The target is homoserine dehydrogenase from a hydrothermal vent metagenome.

Target sequence: MAMVKTRFKVVVLGLGRVGSTFLLKLSQIENVGIDIVAAVEKDSTALGHSIAESSNIPVYTNPREIVKLGEAIDIIFDLTGSAETRKLLRADLARAGNQHTVLVTEVMAHFIWNLMDEVGGLPDFHHDTGY

Starting nanobody, numbered sequentially along the chain: EVQLVESGGGLVQTGGSLRLSCTASGSLSSFVLMGWYRQVPGTQYELVAGITSGGNTDYEDSVKGRFTISRDNAKNTLYLQMNSLKPEDTGMYYCAGYLRDTKRLSWGQGTQVTVSS

Computed backbone of the complex, before any changes:
């Protein structure tokens, strides 16, 4: 118990090629307390559905449904690329009085992705010996 | 632990083709998602092609129509057919898979693809 870390409850919007990789990277982080509490994806054929199902992550088809989870959500990672979705979510969060949940745009999610690659979690950096 | 071993990389001229293979030490049905990641030196890994256990596929935009991911469950082998290769396709290609039961990501050692002008 002396090494308990702050746990972060996160949602991933979009389970396509990009979102599936992001979901996998998050699931591999053992020392930062991350609970993926939900995902949102309207396309039932998207790559990330298999990951979410195997990890018992509920998948919603409408992003507005996750607002009902309230301030239990710390971070929403938006990998949909949809400005309309972000606008609707911001409005719904404001209407609910939620000043806690942070909506992370796709640009910032890619930045975080790059940082995760720099610290390893995929193949060791030694493979980059010049070619 | 399920090991993944890539092969089929090499040097090829622009416009050429290569077929990458990834042989698993166990059944491919153990993976809910498999794919090929690429790292160009100085860049981050990106998922070039992915395939789910249910057979759904997706590709990075720059390779659509040129690359085809497939698998042979009887041989426990994942393939990436790479056609119409371009110099920007040069990089280290890794096979990866997400295991259903352990929720671990398994990676191969990678195979180098070099496309000359």
């Amino acid at each position: 118990m002396a090494m308990v870390k702050t746990r972060f409850k996160v949602v991933v919007l979009g389970l396509g090629r990009v979102g599936s990789t992001f979901l996998l990277k998050l699931s591999q982080i053992e020392n930062v307390g991350i609970d993926i509490v939900a995902a949102v994806e309207k396309d039932s054929t998207a790559l990330g559905h298999s990951i979410a199902e195997s990890s018992n992550i509920p998948v919603y088809t409408n992003p507005r449904e996750i607002v009902k989870l309230g301030e239990a959500i710390d971070i929403i990672f938006d990998l949909t690329g949809s400005a309309e979705t972000r606008k609707l979510l911001r409005a719904d969060l404001a209407r609910a009085g939620n000043q806690h949940t942070v909506l992370v745009t796709e640009v910032m999610a890619h930045f975080i992705w790059n940082l995760m690659d720099e610290v390893g979690g995929l193949p060791d950096f030694h493979h980059d010996t010049g070619y | 632990e399920v090991q993944l071993v890539e092969s089929g990389g090499g040097l090829v001229q622009t416009g050429g083709s290569l077929r990458l293979s990834c042989t698993a030490s166990g059944s491919l049905s153990s993976f809910v998602l498999m794919g090929w990641y690429r790292q160009v030196p100085g860049t981050q890994y990106e998922l070039v092609a992915g395939i789910t256990s249910g057979g759904n596929t997706d590709y990075e935009d720059s390779v659509k129509g040129r690359f085809t991911i497939s698998r042979d469950n009887a041989k426990n082998t994942l393939y990436l057919q790479m056609n119409s290769l371009k110099p920007e396709d040069t990089g280290m290609y890794y096979c990866a898979g997400y295991l259903r039961d352990t929720k671990r990501l398994s990676w191969g050692q990678g195979t180098q693809v070099t496309v000359s002008s």

All structures and effects on binding described here are computed predictions, not measurements.

Trial 1 makes T57P/Y59P in CDR2 of the starting design, which serves as the reference. The binder's Thr57 grazes target Leu47, and its Tyr59 grazes target Arg17. Under T57P/Y59P, predicted binding is far worse. The variant has no reliable placement on the target. Proline restricts the backbone and removes an amide hydrogen, so the pair may distort this strand.

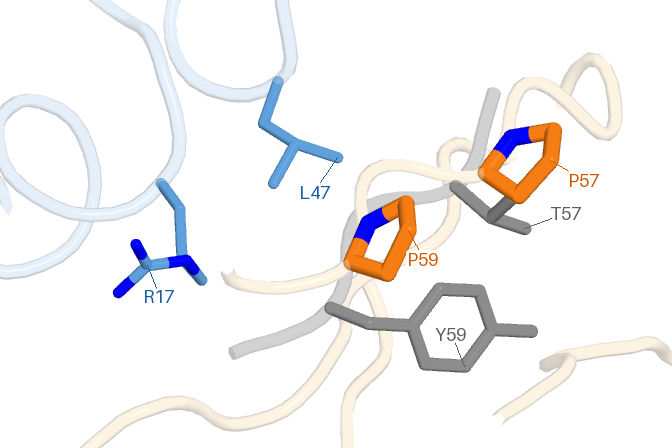
T57P/Y59P is shown near target Arg17 and Leu47, with old side chains in gray, new ones in orange and target residues in blue. These views use one predicted model apiece and draw its polar contacts as dashes; the text counts only contacts that most of the models share.

Trial 2, T57V/D58N, changes Thr57 together with its neighbor Asp58, which rests against target Leu47. These mutations leave the modelled hold on the target much looser than the reference's. No dependable binding arrangement emerges. Both substitutions roughly preserve shape, which suggests that the lost hydroxyl or the lost negative charge matters.

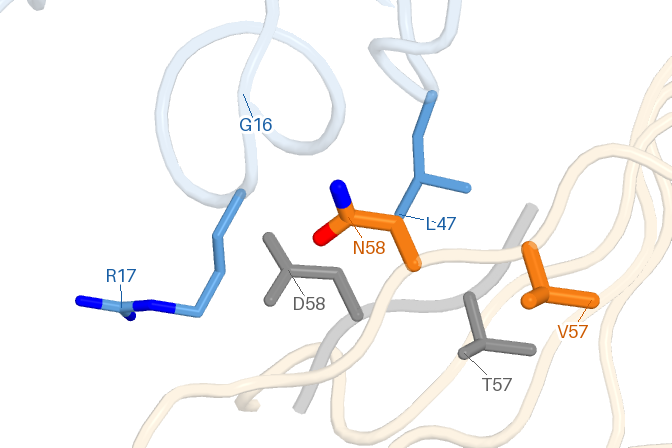
T57V/D58N is shown with target Gly16, Arg17 and Leu47.

Trial 3 is N56Y/D58N, where the binder's Asn56 lies against target Thr45 and Asp58 against target Leu47. In predicted binding, the reference has a large advantage over this variant. Again the binder's placement is uncertain. D58N is common to this trial and the previous one, making it a suspect, although the bulky tyrosine could also be responsible.

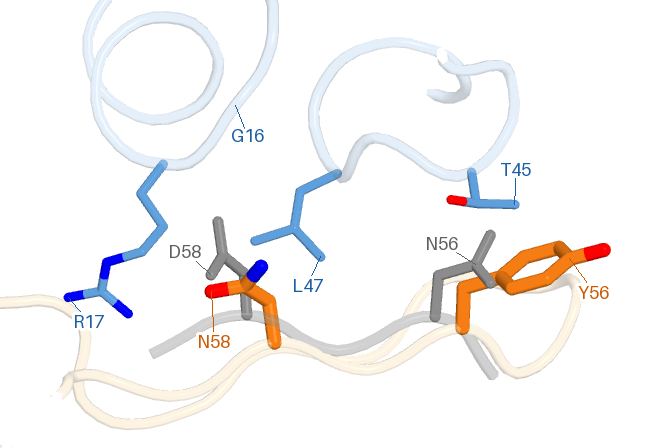
N56Y/D58N is shown with target Gly16, Arg17, Thr45 and Leu47.

Trial 4 makes T52S/S53D in CDR2. The binder's Thr52 sits against target Leu47, while Ser53 has no lasting contact with the target. Given T52S/S53D, the model expects improved binding, and this variant becomes the reference. Ser52 only brushes target Leu47 and Ser50, and Asp53 forms a hydrogen bond to that serine. A carboxylate is a good acceptor for a hydroxyl, so the new bond plausibly helps, though the smaller residue at 52 may share the credit.

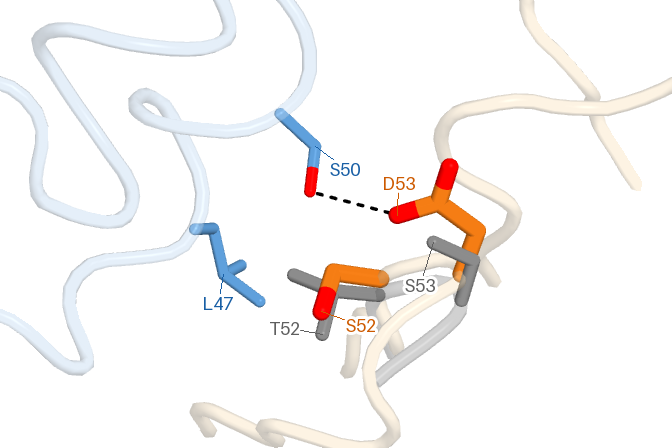
T52S/S53D is shown with target Leu47 and Ser50.

Trial 5 is M34L/G54K. Met34 in CDR1 makes no consistent target contact, and Gly54 in CDR2 just reaches target Ser50. In the M34L/G54K variant, the association is predicted to be stronger than in the reference, so both mutations are carried forward. Lys54 forms a salt bridge with target Glu53, and framework Gln44 now lies against target Trp113. The charge pair is the most evident explanation, but Leu34, still without a steady contact, could act indirectly.

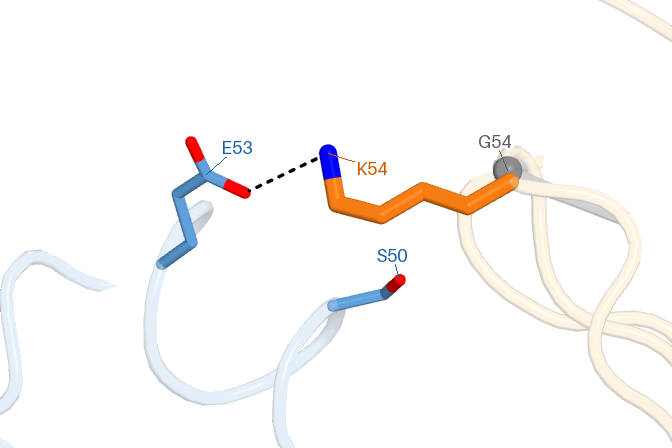
G54K is shown with target Ser50 and Glu53.

Trial 6 changes the binder by Y98F in CDR3. Tyr98 lies on target Leu24 and Ile51 and hydrogen bonds to target Ser55. What follows for predicted binding is essentially no net effect, and the reference stays. Phe98 keeps the contacts with both hydrophobic residues but cannot make the hydrogen bond. The hydroxyl therefore seems dispensable, perhaps because bonding to the serine gains little over bonding to water.

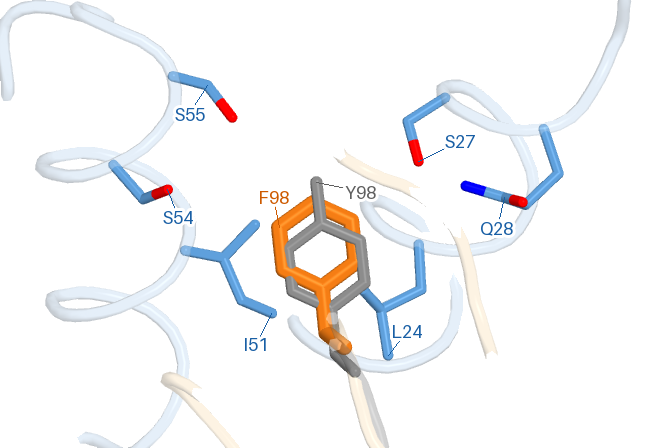
Y98F is shown with target Leu24, Ser27, Gln28, Ile51, Ser54 and Ser55.

Trial 7, D53I, replaces the CDR2 aspartate that hydrogen bonds to target Ser50. Under D53I, computed binding is worse. Ile53 scarcely meets the serine, and the backbone of the binder's Lys103 also loses its hydrogen bond to target Gln28. This single mutation supports the idea that position 53 benefits from a polar partner for Ser50, a role a hydrocarbon side chain cannot fill.

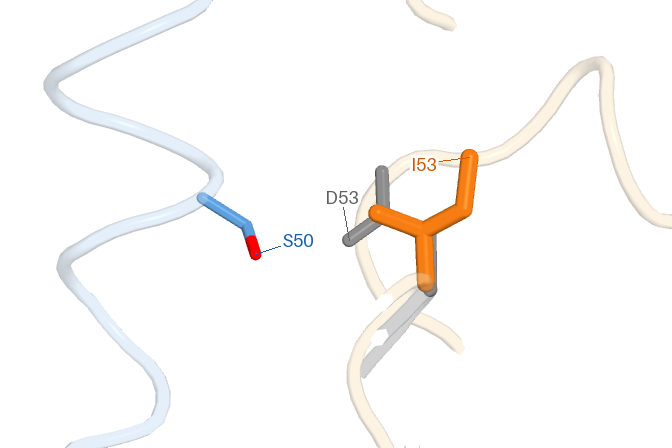
D53I is shown with target Ser50.

Trial 8 makes Y59F/L105I. The binder's Tyr59 grazes target Arg17, while Leu105 in CDR3 rests on target Gln28 and hydrogen bonds to it through the backbone. The pair leaves the predicted hold about as it was, and neither mutation is kept. Phe59 remains marginal, and Ile105 contacts target Leu24 and Gln28 without the backbone bond. Added hydrophobic contact may offset the lost polar one.

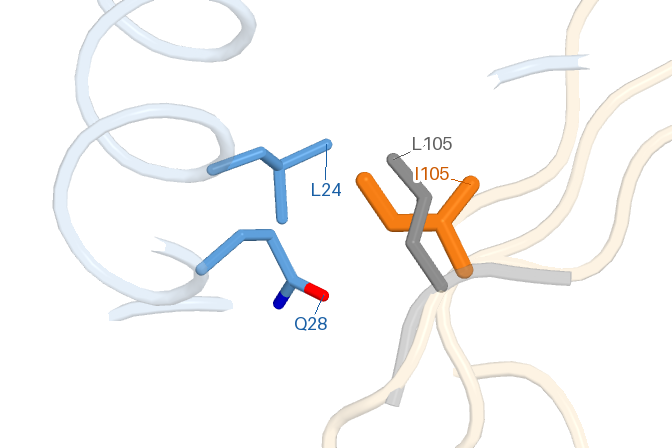
L105I is shown with target Leu24 and Gln28.

Trial 9 is G50M/S52W in CDR2. The binder's Gly50 and Ser52 both lightly touch target Leu47, and Ser52 also brushes target Ser50. Comparing modelled binding gives the reference a wide advantage. The variant finds no convincing position on the target. Both side chains grow considerably, so crowding against the helix that carries Leu47 is a likely cause.

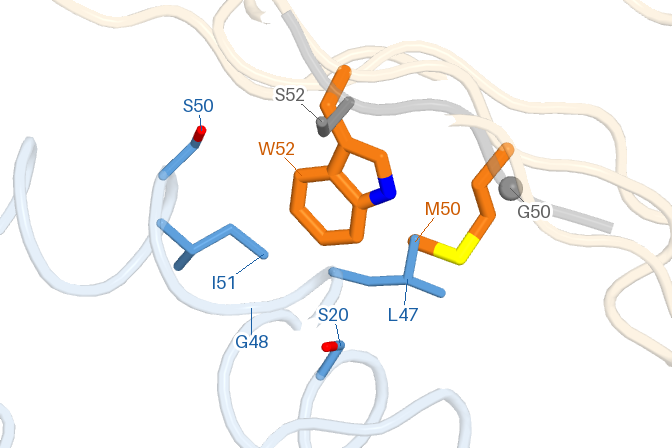
G50M/S52W is shown with target Ser20, Leu47, Gly48, Ser50 and Ile51.

Trial 10 makes Y98F/R100Q in CDR3. Tyr98 contacts target Leu24, Ile51 and Ser55, whereas Arg100 only skims target Ser54. Given Y98F/R100Q, the model expects roughly unaltered binding, and the reference stays. Phe98 again keeps its hydrophobic contacts, Gln100 stays peripheral, and the binder's Gln44 shifts from target Trp113 to Asn114. Since Y98F alone is neutral, the charge at 100 appears to matter little.

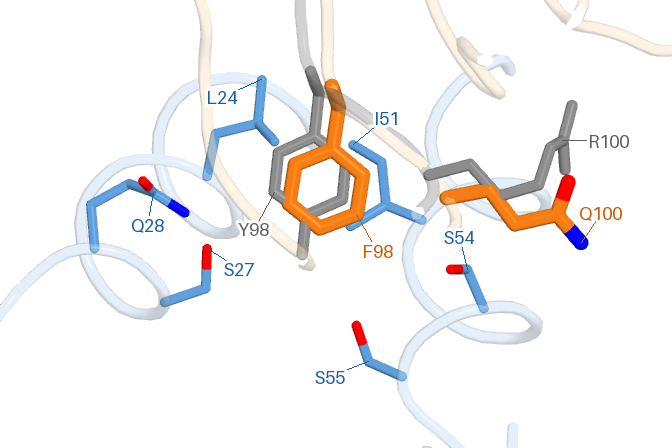
Y98F/R100Q is shown with target Leu24, Ser27, Gln28, Ile51, Ser54 and Ser55.

Trial 11, S52L, changes only the CDR2 serine that brushes target Leu47 and Ser50. In the S52L variant, the predicted association is far weaker than in the reference. The binder cannot be placed with confidence. Leucine might seem a natural partner for another leucine, but there is probably too little room here: a light contact need not mean an empty pocket.

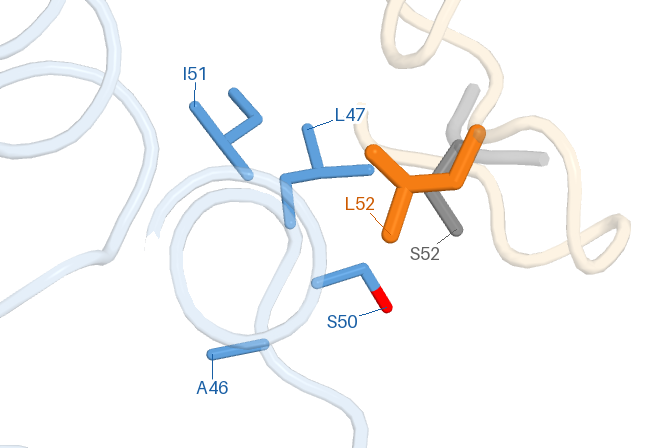
S52L is shown with target Ala46, Leu47, Ser50 and Ile51.

Trial 12 changes the binder by N56A/Y98W. Asn56 lies against target Thr45, and Tyr98 meets target Leu24, Ile51 and Ser55. The predicted consequence is impaired binding. Ala56 only skims target Thr45, Ala46 and Leu47. Trp98 keeps the hydrophobic contacts and reaches target Ser54, but lacks the bond to Ser55. Phenylalanine loses that bond without penalty, so the cost more likely comes from the larger ring or the reduced contact at 56.

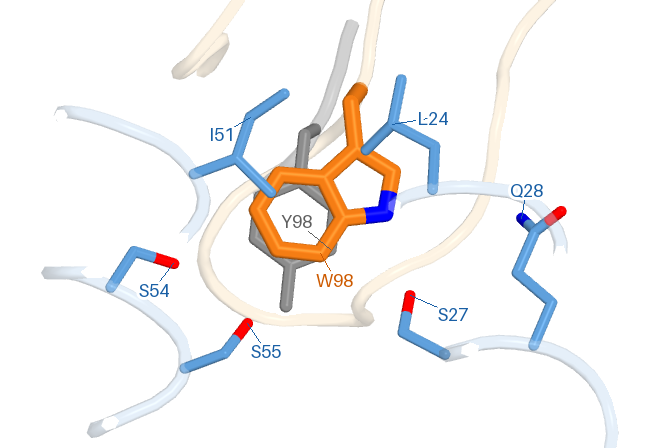
Y98W is shown with target Leu24, Ser27, Gln28, Ile51, Ser54 and Ser55.

Trial 13 is S52V/N56K, altering the binder's light contact with target Leu47 and Ser50 and its firmer one with target Thr45. Under S52V/N56K, modelled binding is much worse. Val52 presses on Leu47 and Lys56 still meets Thr45, but Asp53 loses its hydrogen bond to target Ser50. The binder's Lys103 settles against target Ser55 while losing a bond to the backbone of target Ser54. Either mutation may push CDR2 out of its favored position.

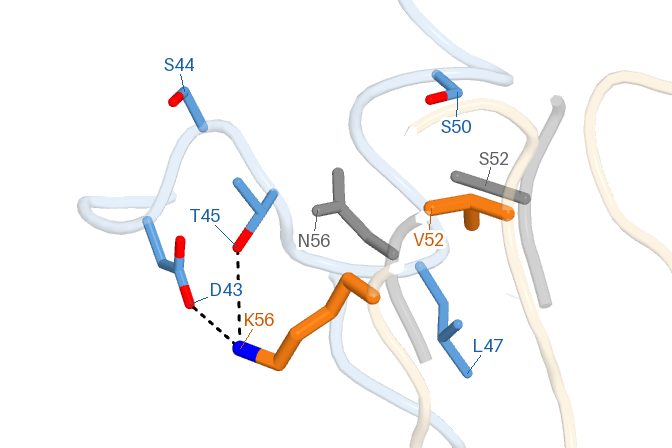
S52V/N56K is shown with target Asp43, Ser44, Thr45, Leu47 and Ser50.

Trial 14 makes S52G/N56H at the same sites, where Ser52 brushes target Leu47 and Ser50 and Asn56 rests on target Thr45. The mutations leave the computed hold far looser than the reference's. Gly52 still grazes Leu47 and His56 lies on Thr45, while the binder's Gln44 loses contact with target Trp113. These modest changes do not explain so large a drop. Glycine cannot crowd the site, so added loop flexibility or the histidine may be responsible.

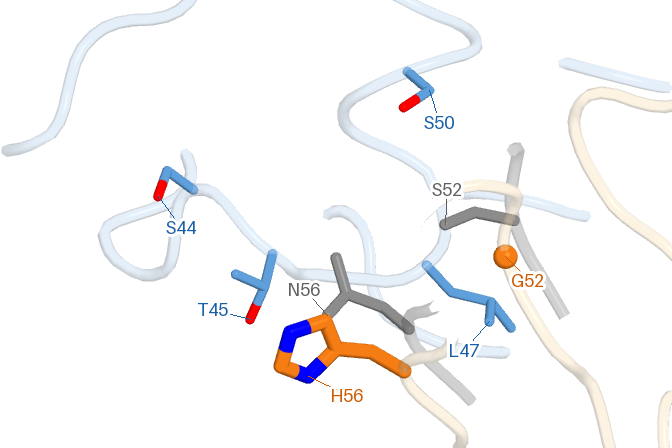
S52G/N56H is shown with target Ser44, Thr45, Leu47 and Ser50.

Trial 15, L105A, shortens the CDR3 leucine that rests on target Gln28 and bonds to it through the backbone. In predicted binding, the advantage goes to the variant, which becomes the reference. Ala105 contacts target Leu24 and Gln28, and its backbone now hydrogen bonds to target Ser27. Elsewhere, the binder's Gln44 bonds to target Asn114, Asp58 meets target Arg17, and Tyr98 meets target Ser27, although Lys103 loses its bonds to target Gln28 and Ser54. The small side chain may let the binder seat more closely, something isoleucine, as large as leucine, would not allow.

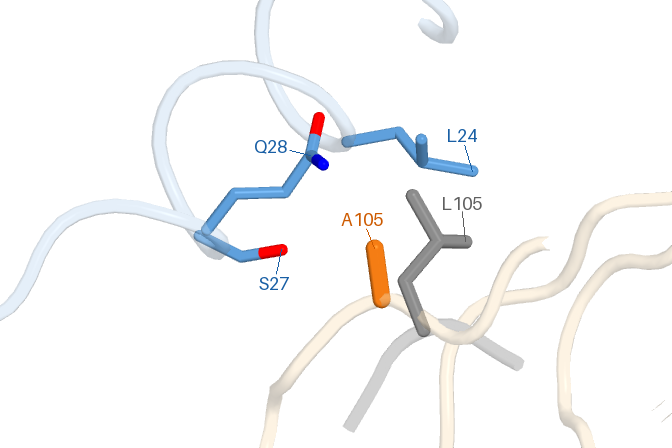
L105A is shown with target Leu24, Ser27 and Gln28.

Trial 16 makes L33G/S52D. Leu33 in CDR1 lies on target Leu47 and Ile51, and Ser52 brushes target Leu47 and Ser50. Given L33G/S52D, the model expects diminished binding. Gly33 has no lasting contact, and Asp52 only skims target Thr45, Ala46, Leu47 and Ser50. The binder's Tyr37 gains contact with target Leu24, and Lys103 regains its bond to the backbone of target Ser54. Uncovering the hydrophobic patch probably outweighs these gains, though a charge beside Leu47 could also be costly.

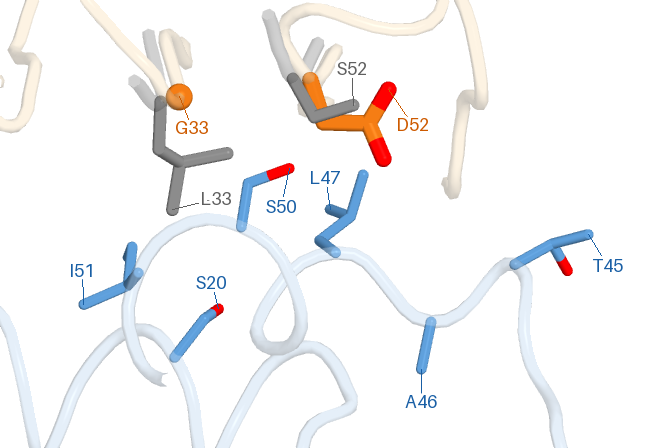
L33G/S52D is shown with target Ser20, Thr45, Ala46, Leu47, Ser50 and Ile51.

Trial 17, D58H, replaces the CDR2 aspartate that now lies against target Arg17 and Leu47. In the D58H variant, the association is predicted to be much weaker than in the reference. His58 retains Leu47 but loses Arg17, while the binder's Tyr37 picks up target Leu24. A negative charge near the arginine may be important, which would also fit both D58N results.

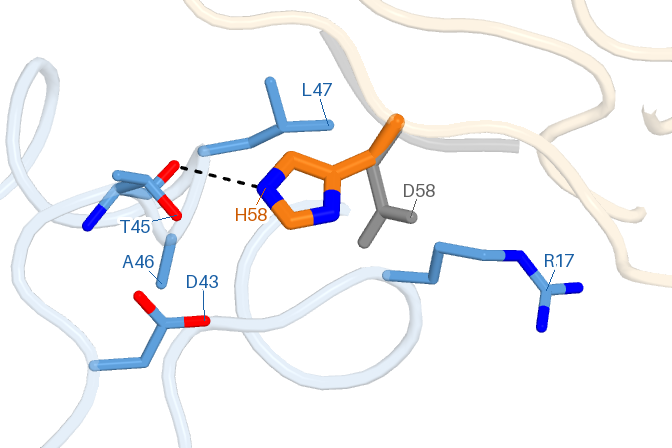
D58H is shown with target Arg17, Asp43, Thr45, Ala46 and Leu47.

The best design is the reference from trial 15, carrying M34L/T52S/S53D/G54K/L105A. It has a confidently modelled interface and is predicted to bind far better than the start.

Final sequence: EVQLVESGGGLVQTGGSLRLSCTASGSLSSFVLLGWYRQVPGTQYELVAGISDKGNTDYEDSVKGRFTISRDNAKNTLYLQMNSLKPEDTGMYYCAGYLRDTKRASWGQGTQVTVSS

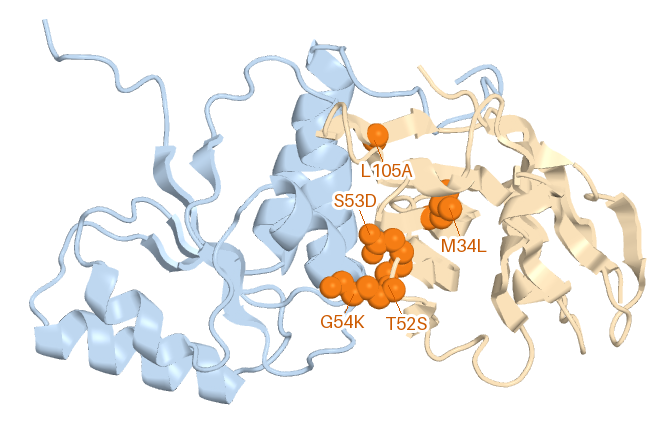
The whole final complex is shown with the target in pale blue, the binder in pale orange and side chains that differ from the start as orange spheres.

Against this target, the predictions favor hydrophobic cover for its Leu47 and Ile51, supplied by the binder's Val32, Leu33 and a tyrosine or phenylalanine at 98. Beside that patch they favor polar partners: Asp53 for target Ser50, Lys54 for target Glu53, and Asp58 near target Arg17. Serine at 52 and asparagine at 56 are the safest choices, although 56 never changes on its own. Position 105 does best with a small alanine against target Leu24, Ser27 and Gln28.

The framework also carries part of the modelled interface, through positions these trials leave untested. The binder's Tyr37 meets target Thr21, its Leu47 and Glu60 meet target Arg17, and its Gln44 meets target Trp113 and Asn114. Its Tyr45, Tyr94 and Trp107 gather around target Phe125.

The predictions argue against bulk at binder position 52, replacing Asp58, and a hydrophobic residue at 53. With less certainty, because the mutations come in pairs, they also disfavor prolines at 57 and 59, a large residue at 50, tryptophan at 98 and removing the side chain at 33.